# An antibody Fv against a Rap1a immunity protein domain

The target was a Rap1a immunity protein domain-containing protein from Bosea sp. BK604. Its binding site was mostly helical, mixing arginines and aspartates with aromatic and other nonpolar side chains.

Target sequence: MRRWLALAGFVAVMVTATSARAEMAAKLWLERYDAAGDGKPVYEIQIRSIENGISWVQASLKTEKTICPPGNLVLQDKQIVSILREASRRNPDIADAPLGAALFYSLRGVFPCDKR

Starting Fv: VH: EVQLQESGPSLVKPSQTLSLTCSVTGDSITSGHWSWIRKFPGNKLEYMGYIYDDGGTDYHPSLKSRISITRDTSKNQYYLQLNSVTTEDTATYYCASSGLKVWGAGTTVTVSS VL: DIVLTQSPATLSVTPGDSVSLSCRASQSVDLLLHWYQQKSHESPRLLIKYANTLMSGIPSRFSGSGSGTDFTLSINSVETEDFGMYFCQQSISEGPTFGGGTKLEIK

A model of the two together, with the target as the first chain:
């Protein structure tokens, strides 16, 4: 009974929330960020979390990593947003990509590894 | 919903300027990216450039010296100018929406004396 | 420029066959590889974006796979409406490029 009540409540929340967030294109995300006013920190937490995930995966790839920032660089949340925005402006396929993919391609463009 | 239609001359003389119009319906050209692509005889496709939602442009490096893409937001139209054409510019010209999702029907331009 | 090499140049098949079309990039394009169909006297139609994302309205018999430099467009059980030209396109660099195309024709 406890599991089924939690599942029923979780399914209702998940149906309304997960589909919209998981597939949001970078262009739409940026539009909502620009319109968010006092809500901007929620967007900044989201993009920071995605950047953290990308960074952890890149660290595990050793010589196969494709994003090579300067060794002691720490990006601010607004810098991550700026990287996404400029890449999306210059490349329509980044603008139309799901947010996570768009950020990955944006970071690769700004911080390429040698010969990659 | 989104529809694009190319218009302009079908014949242009060498050394002249090729001018084409793309008329857009179903969306505003102040939203997204709007592109020009051409297809040469022999089925080779070449991406030419695009115009941003704010009017900025980005051109293929091989064309930067002769290409201009402009727009008229009041008519919901954008334009291609290609200067100093040669017979090698003979192609079918397409306009296309952001991400090349929707293409116009194409207009064939022959460059000949 | 990033060169995209499509093979074979022509593929002759009977309706009902399953086929695979190859696109190879001269350097990595990650997943920024897209597939188009162009039938005679028509404009190109986008089939697949980002190597494997099927566009809305495209039949499920089409699929894409690959990453980096090697990409494949697959058609499971070719239908008569599928004959025509197929192009790959990369968008990782400024100056996107297209492959030379594969002609899918009836045997």

All structures and binding effects described here were computed, and none was measured. Residues are numbered sequentially along each chain, without an antibody numbering scheme. Each round mutated the template, meaning the best design up to that point.

## The light-chain surface facing Asp93 and Tyr105

Round 1 made light-chain Leu32→Met in CDR-L1, where the leucine rested against target Tyr105. The predicted outcome was a gain in binding, and the mutation entered the template. Methionine kept that contact and also reached target Asp93, while light-chain Ile92 picked up target Tyr105. The longer, more flexible side chain probably filled this space better.

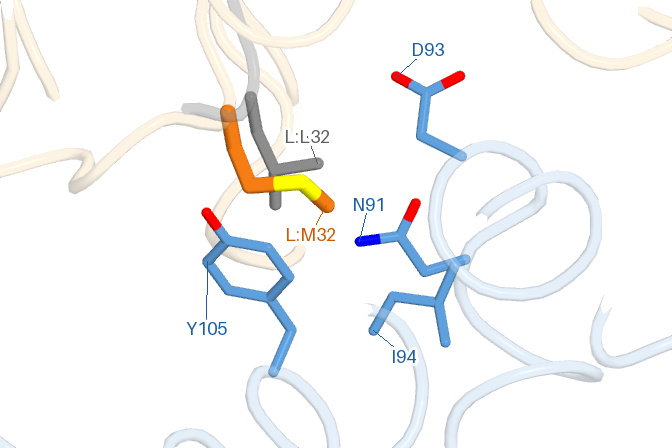
Light-chain Leu32→Met, with the old side chain gray, the new one orange, and target Asn91, Asp93, Ile94 and Tyr105 blue. These views use one predicted model apiece and draw its polar contacts as dashes; the text follows the consensus of the predictions, so the two can differ.

Round 2 tried light-chain Tyr50→Val in CDR-L2. The tyrosine lay against target Asp93 and Ala97 and hydrogen-bonded to the backbone of both. In the prediction this seemed to hurt binding badly, and the template stayed. The variant could not be placed reliably on the target, but a short valine presumably could replace neither the ring's surface nor its hydroxyl.

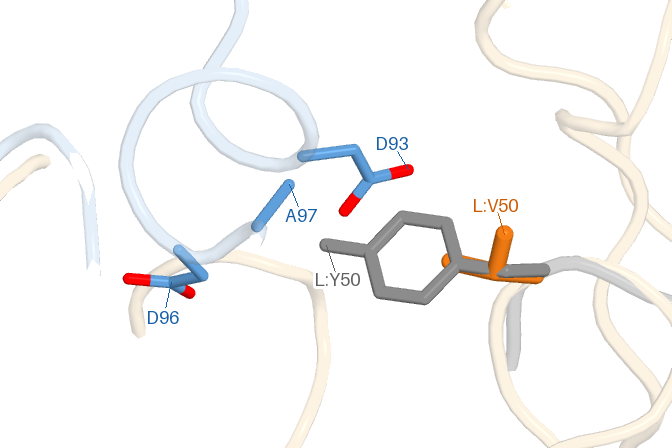
Light-chain Tyr50→Val, laid onto the earlier design's pose, with target Asp93, Asp96 and Ala97.

Round 3 combined heavy-chain Lys101→Tyr in CDR-H3 with light-chain Met32→Leu. The lysine formed a salt bridge with target Asp96, and the methionine touched target Asp93 and Tyr105. What the pair did was reduce predicted binding, so it was dropped. The tyrosine only grazed Asp96, and the leucine no longer reached Asp93. Undoing round 1 could explain a loss by itself, leaving the cost of the salt bridge uncertain.

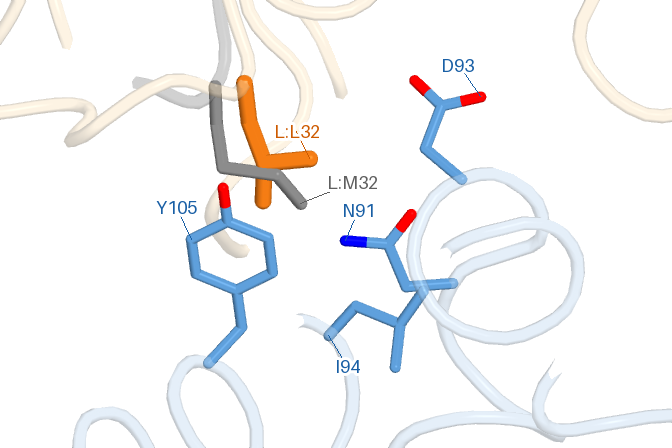
Light-chain Met32→Leu beside target Asn91, Asp93, Ile94 and Tyr105.

## The heavy-chain loops over Arg89 and Arg90

Round 4 made heavy-chain Tyr50→Ala in CDR-H2. This tyrosine hydrogen-bonded to the backbone of target Arg90 and leaned on Arg90 and Pro92. Relative to the template, the variant improved modelled binding, and it was carried forward. Alanine made no lasting contact with the target, so the contacts did not explain the gain. Removing a bulky ring may have let neighbouring residues settle more comfortably.

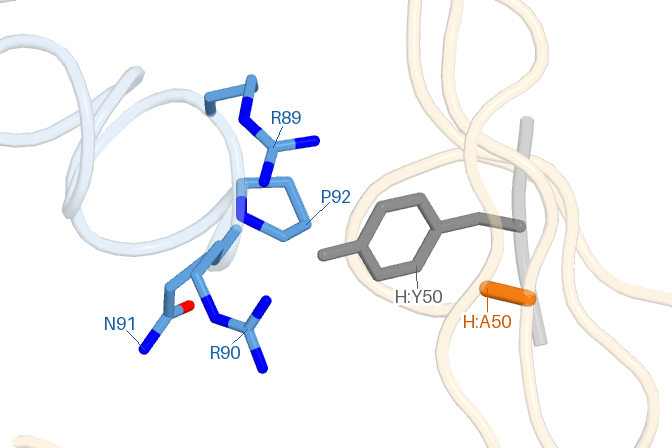
Heavy-chain Tyr50→Ala with target Arg89, Arg90, Asn91 and Pro92.

Round 5 tried heavy-chain His33→Gln in CDR-H1, where the histidine sat against target Pro92. With glutamine in place, the Fv was predicted to bind about the same, and histidine stayed. Glutamine kept the proline contact and hydrogen-bonded to the backbone of target Arg89 and Arg90. Those bonds may only have repaid the cost of taking polar groups out of water.

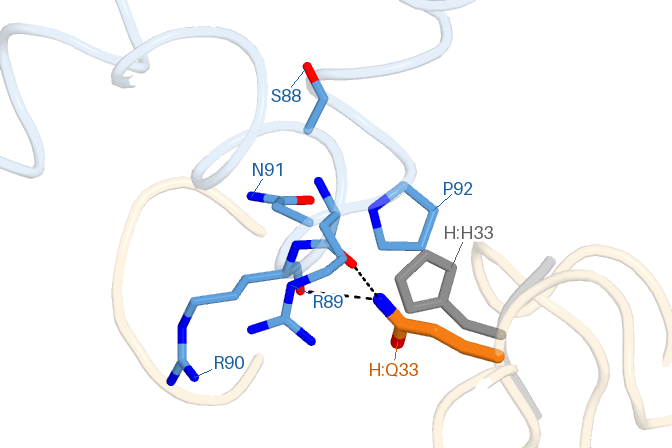
Heavy-chain His33→Gln alongside the target stretch from Ser88 to Pro92.

Round 6 introduced heavy-chain Gly56→Asp at a CDR-H2 position with no persistent target contact. Judged against the template, it conferred no real change in computed binding and was not kept. The aspartate just brushed target Arg89, probably too loosely for their opposite charges to matter.

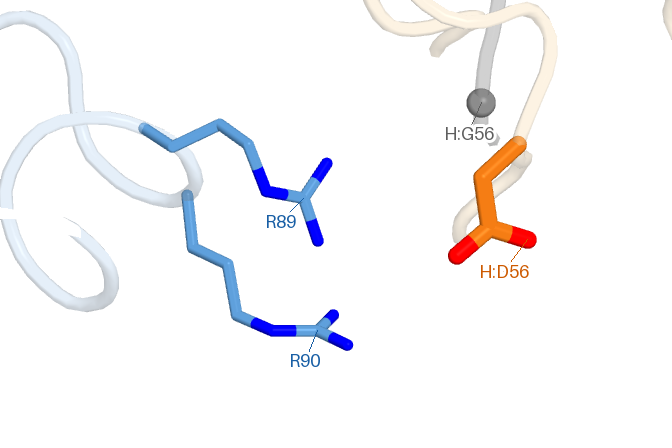
Heavy-chain Gly56→Asp near target Arg89 and Arg90.

## The light-chain loops beside Tyr105 and Arg108

Round 7 paired light-chain Asp30→Asn and Leu31→Asn in CDR-L1. The aspartate touched target Tyr105 and formed a salt bridge with target Arg108, while the leucine's backbone hydrogen-bonded to Tyr105. The outcome was no real change in predicted binding, and the template stood. Light-chain Asn30 still touched Tyr105 and now hydrogen-bonded to Arg108, and light-chain Asn31 hydrogen-bonded to Tyr105. Neutral polar contacts apparently sufficed in this combination.

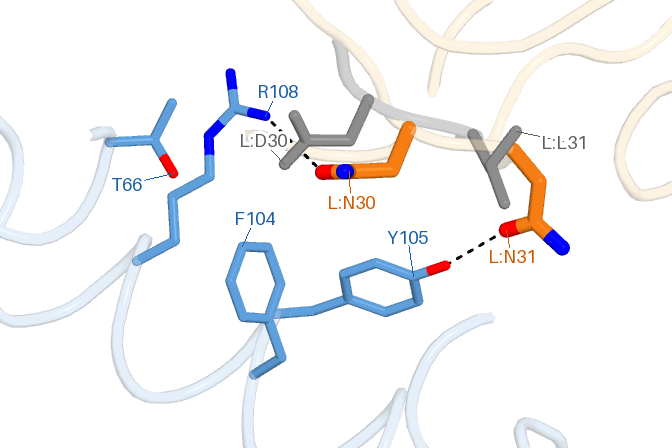
Light-chain Asp30→Asn and Leu31→Asn with target Thr66, Phe104, Tyr105 and Arg108.

Round 8 made light-chain Leu31→Gln alone, again replacing the residue whose backbone bonded to target Tyr105. This seemed not to matter for modelled binding, so leucine remained. The backbone bond survived, and light-chain Tyr50 gained contact with target Ala97. Since the position worked through its main chain, it could plausibly accept either side chain.

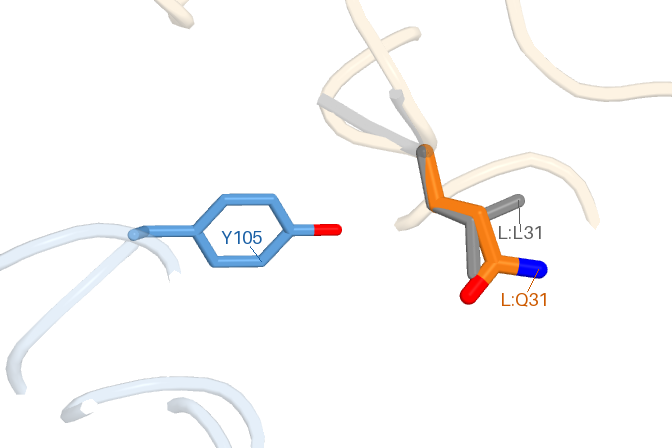
Light-chain Leu31→Gln next to target Tyr105.

Round 9 combined light-chain Asp30→Ile with light-chain Ile92→Leu in CDR-L3. Both original residues touched target Tyr105, and both met target Arg108, the aspartate by a salt bridge and the isoleucine by packing. Together the mutations sharply reduced predicted binding and were discarded. The new isoleucine lay against target Phe104 and Tyr105, the leucine kept its predecessor's partners, and light-chain Tyr50 reached target Asp96. However, Arg108 lost both the salt bridge and a hydrogen bond from the backbone of light-chain Ser28. Depriving the arginine of polar partners was a likely cause, although neither mutation was tested alone.

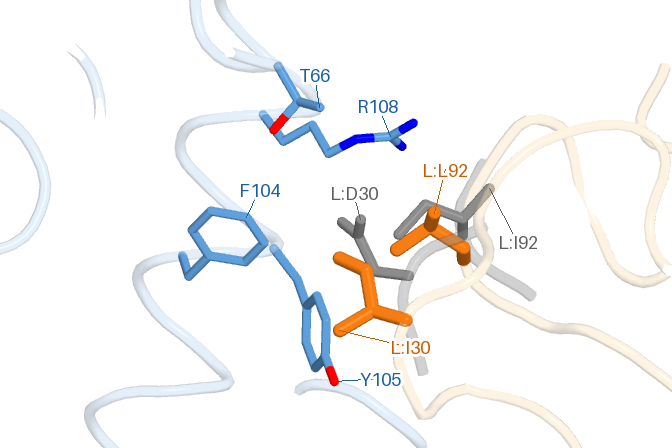
Light-chain Asp30→Ile and Ile92→Leu with target Thr66, Phe104, Tyr105 and Arg108.

## Heavy-chain position 52 in CDR-H2

Round 10 made heavy-chain Tyr52→His and light-chain Leu31→Ile. The tyrosine lay across target Arg89 and Arg90, and the leucine made its backbone bond to target Tyr105. Relative to the template, the variant reduced computed binding and was set aside. Histidine scarcely reached Arg89, and isoleucine made only glancing contact with Tyr105. Either weakened contact could have been responsible.

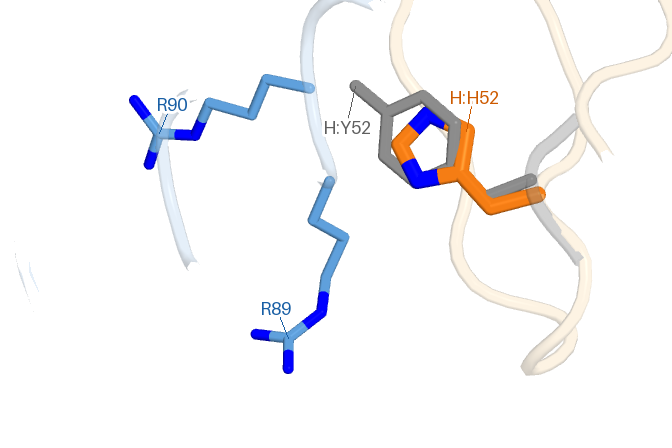
Heavy-chain Tyr52→His beside target Arg89 and Arg90.

Round 11 changed that same arginine-contacting residue alone, with heavy-chain Tyr52→Gly. With glycine in place, the Fv was expected to bind worse, and tyrosine was retained. Glycine held no stable contact with the target. Aromatic rings offer a broad, favorable surface to arginine side chains, and that was probably what went missing.

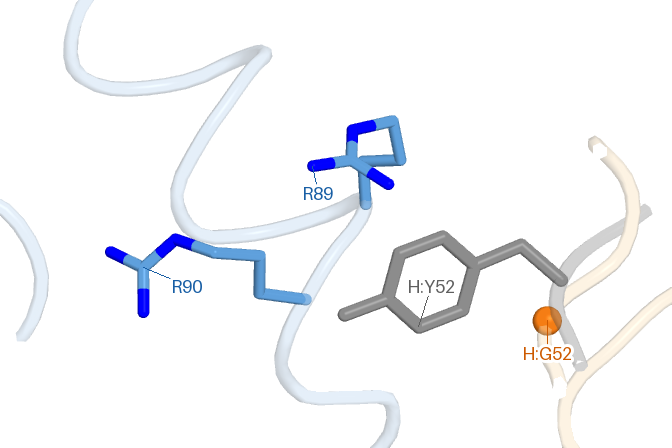
Heavy-chain Tyr52→Gly with target Arg89 and Arg90.

Round 12 paired heavy-chain Tyr52→Thr, at the ring over target Arg89 and Arg90, with heavy-chain Gly99→Asp in CDR-H3, where glycine skimmed target Pro92 and Asp93. Judged against the template, the pair conferred greatly diminished predicted binding and was rejected. No dependable binding geometry emerged. Besides the loss of the ring, a carboxylate close to target Asp93 might have caused crowding or repulsion, but the effects could not be separated.

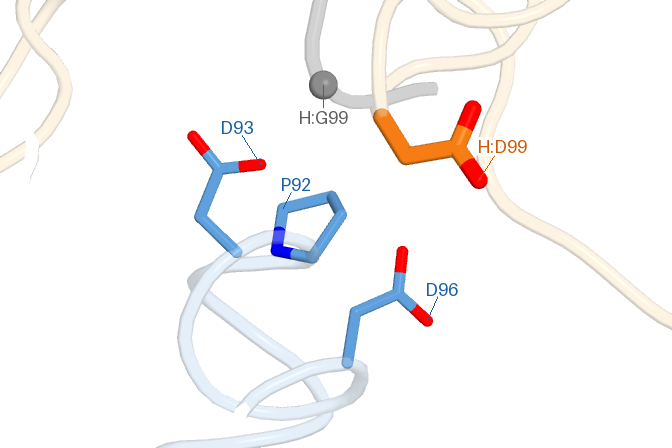
Heavy-chain Gly99→Asp with target Pro92, Asp93 and Asp96.

## Around target Asp96, Tyr105 and Arg108

Round 13 made light-chain Ser28→Asp in CDR-L1 and light-chain Lys49→Arg in the framework. The serine's backbone hydrogen-bonded to target Arg108, and the lysine formed a salt bridge with target Asp93. The computed outcome was a gain in binding, and both mutations joined the template. The aspartate kept the backbone bond and added a salt bridge to Arg108. The new arginine bridged both target Asp93 and Asp96, lying against the latter. Light-chain Asp30 also gained a hydrogen bond to target Tyr105, and light-chain His34 settled against target Asp93. Better charge pairing was the likely reason, though neither mutation could be credited alone.

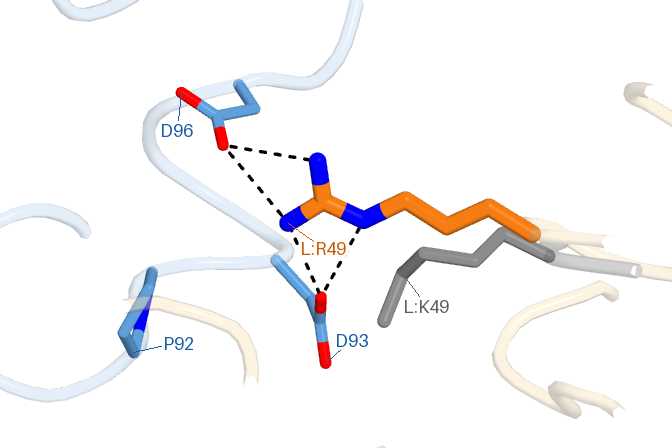
Light-chain Lys49→Arg with target Pro92, Asp93 and Asp96.

Round 14 combined heavy-chain Lys101→Tyr with light-chain Asp30→Thr. The lysine paired with target Asp96, while the aspartate touched and hydrogen-bonded to target Tyr105. This seemed to hurt modelled binding severely, and neither was kept. The salt bridge to Asp96 became a hydrogen bond, threonine touched Tyr105 without bonding to it, and light-chain Ile92 lost target Arg108. As in round 3, losing the lysine's charge may have contributed, but a second mutation clouded the reading.

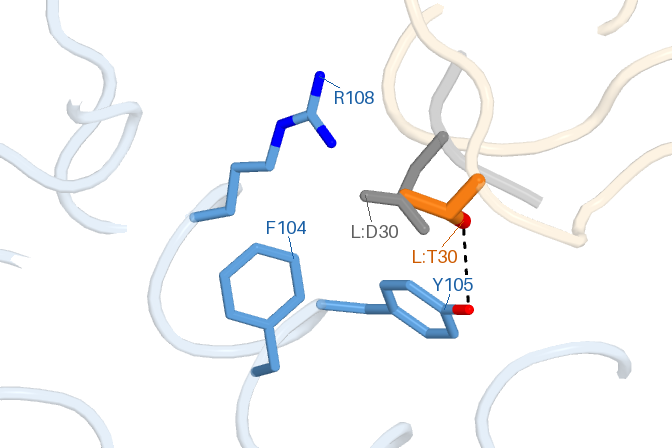
Light-chain Asp30→Thr with target Phe104, Tyr105 and Arg108.

Round 15 tried light-chain Leu31→Thr, at the backbone contact with target Tyr105. What it did was reduce predicted binding, so the template stayed. A side-chain hydrogen bond to Tyr105 replaced the backbone one. Asparagine had made a similar exchange in round 7 without a net penalty, so that alone was a poor explanation. Threonine, like the isoleucine of round 10, branches next to the backbone and may have strained the loop.

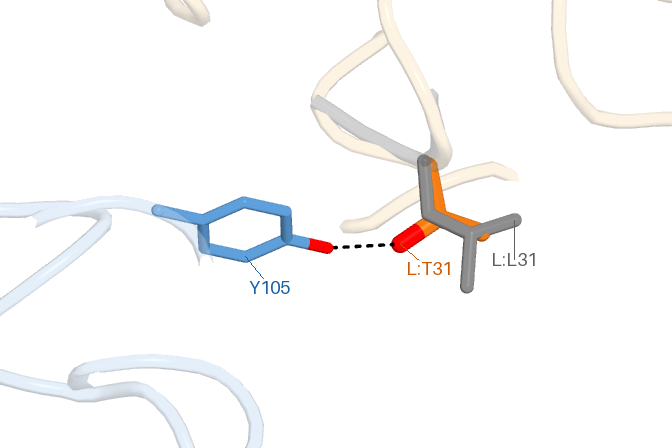
Light-chain Leu31→Thr next to target Tyr105.

## The whole interface

The best design was the template from round 13, carrying heavy-chain Tyr50→Ala and light-chain Ser28→Asp, Leu32→Met and Lys49→Arg. It was predicted to bind far better than the starting Fv, with a confidently modelled interface.

Final Fv: VH: EVQLQESGPSLVKPSQTLSLTCSVTGDSITSGHWSWIRKFPGNKLEYMGAIYDDGGTDYHPSLKSRISITRDTSKNQYYLQLNSVTTEDTATYYCASSGLKVWGAGTTVTVSS VL: DIVLTQSPATLSVTPGDSVSLSCRASQDVDLMLHWYQQKSHESPRLLIRYANTLMSGIPSRFSGSGSGTDFTLSINSVETEDFGMYFCQQSISEGPTFGGGTKLEIK

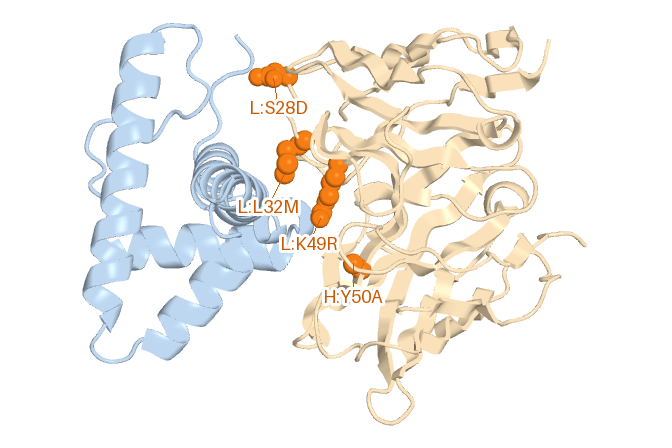
The final complex, with the target pale blue, the Fv pale orange, and side chains that differ from the start as orange spheres.

The predictions favored an interface carried largely by the light chain. The target's acidic patch, Asp93 and Asp96, suited positive charges at light-chain Arg49 and heavy-chain Lys101, supported by hydrogen bonds from light-chain His34, Tyr50 and Ser91. Target Tyr105 and Arg108 suited nonpolar packing from light-chain Met32 and Ile92, edged by acidic or amide side chains such as light-chain Asp28 and either Asp30 or Asn30. Over target Arg89, Arg90 and Pro92, the preferred heavy chain had tyrosine at 52, histidine or glutamine at 33, and a small alanine at 50.

The predictions argued against stripping the ring from light-chain Tyr50 or heavy-chain Tyr52, and against threonine at light-chain 31. Paired mutations gave more tentative warnings against isoleucine or threonine at light-chain 30, an acid at heavy-chain 99, and loss of the positive charge at heavy-chain 101.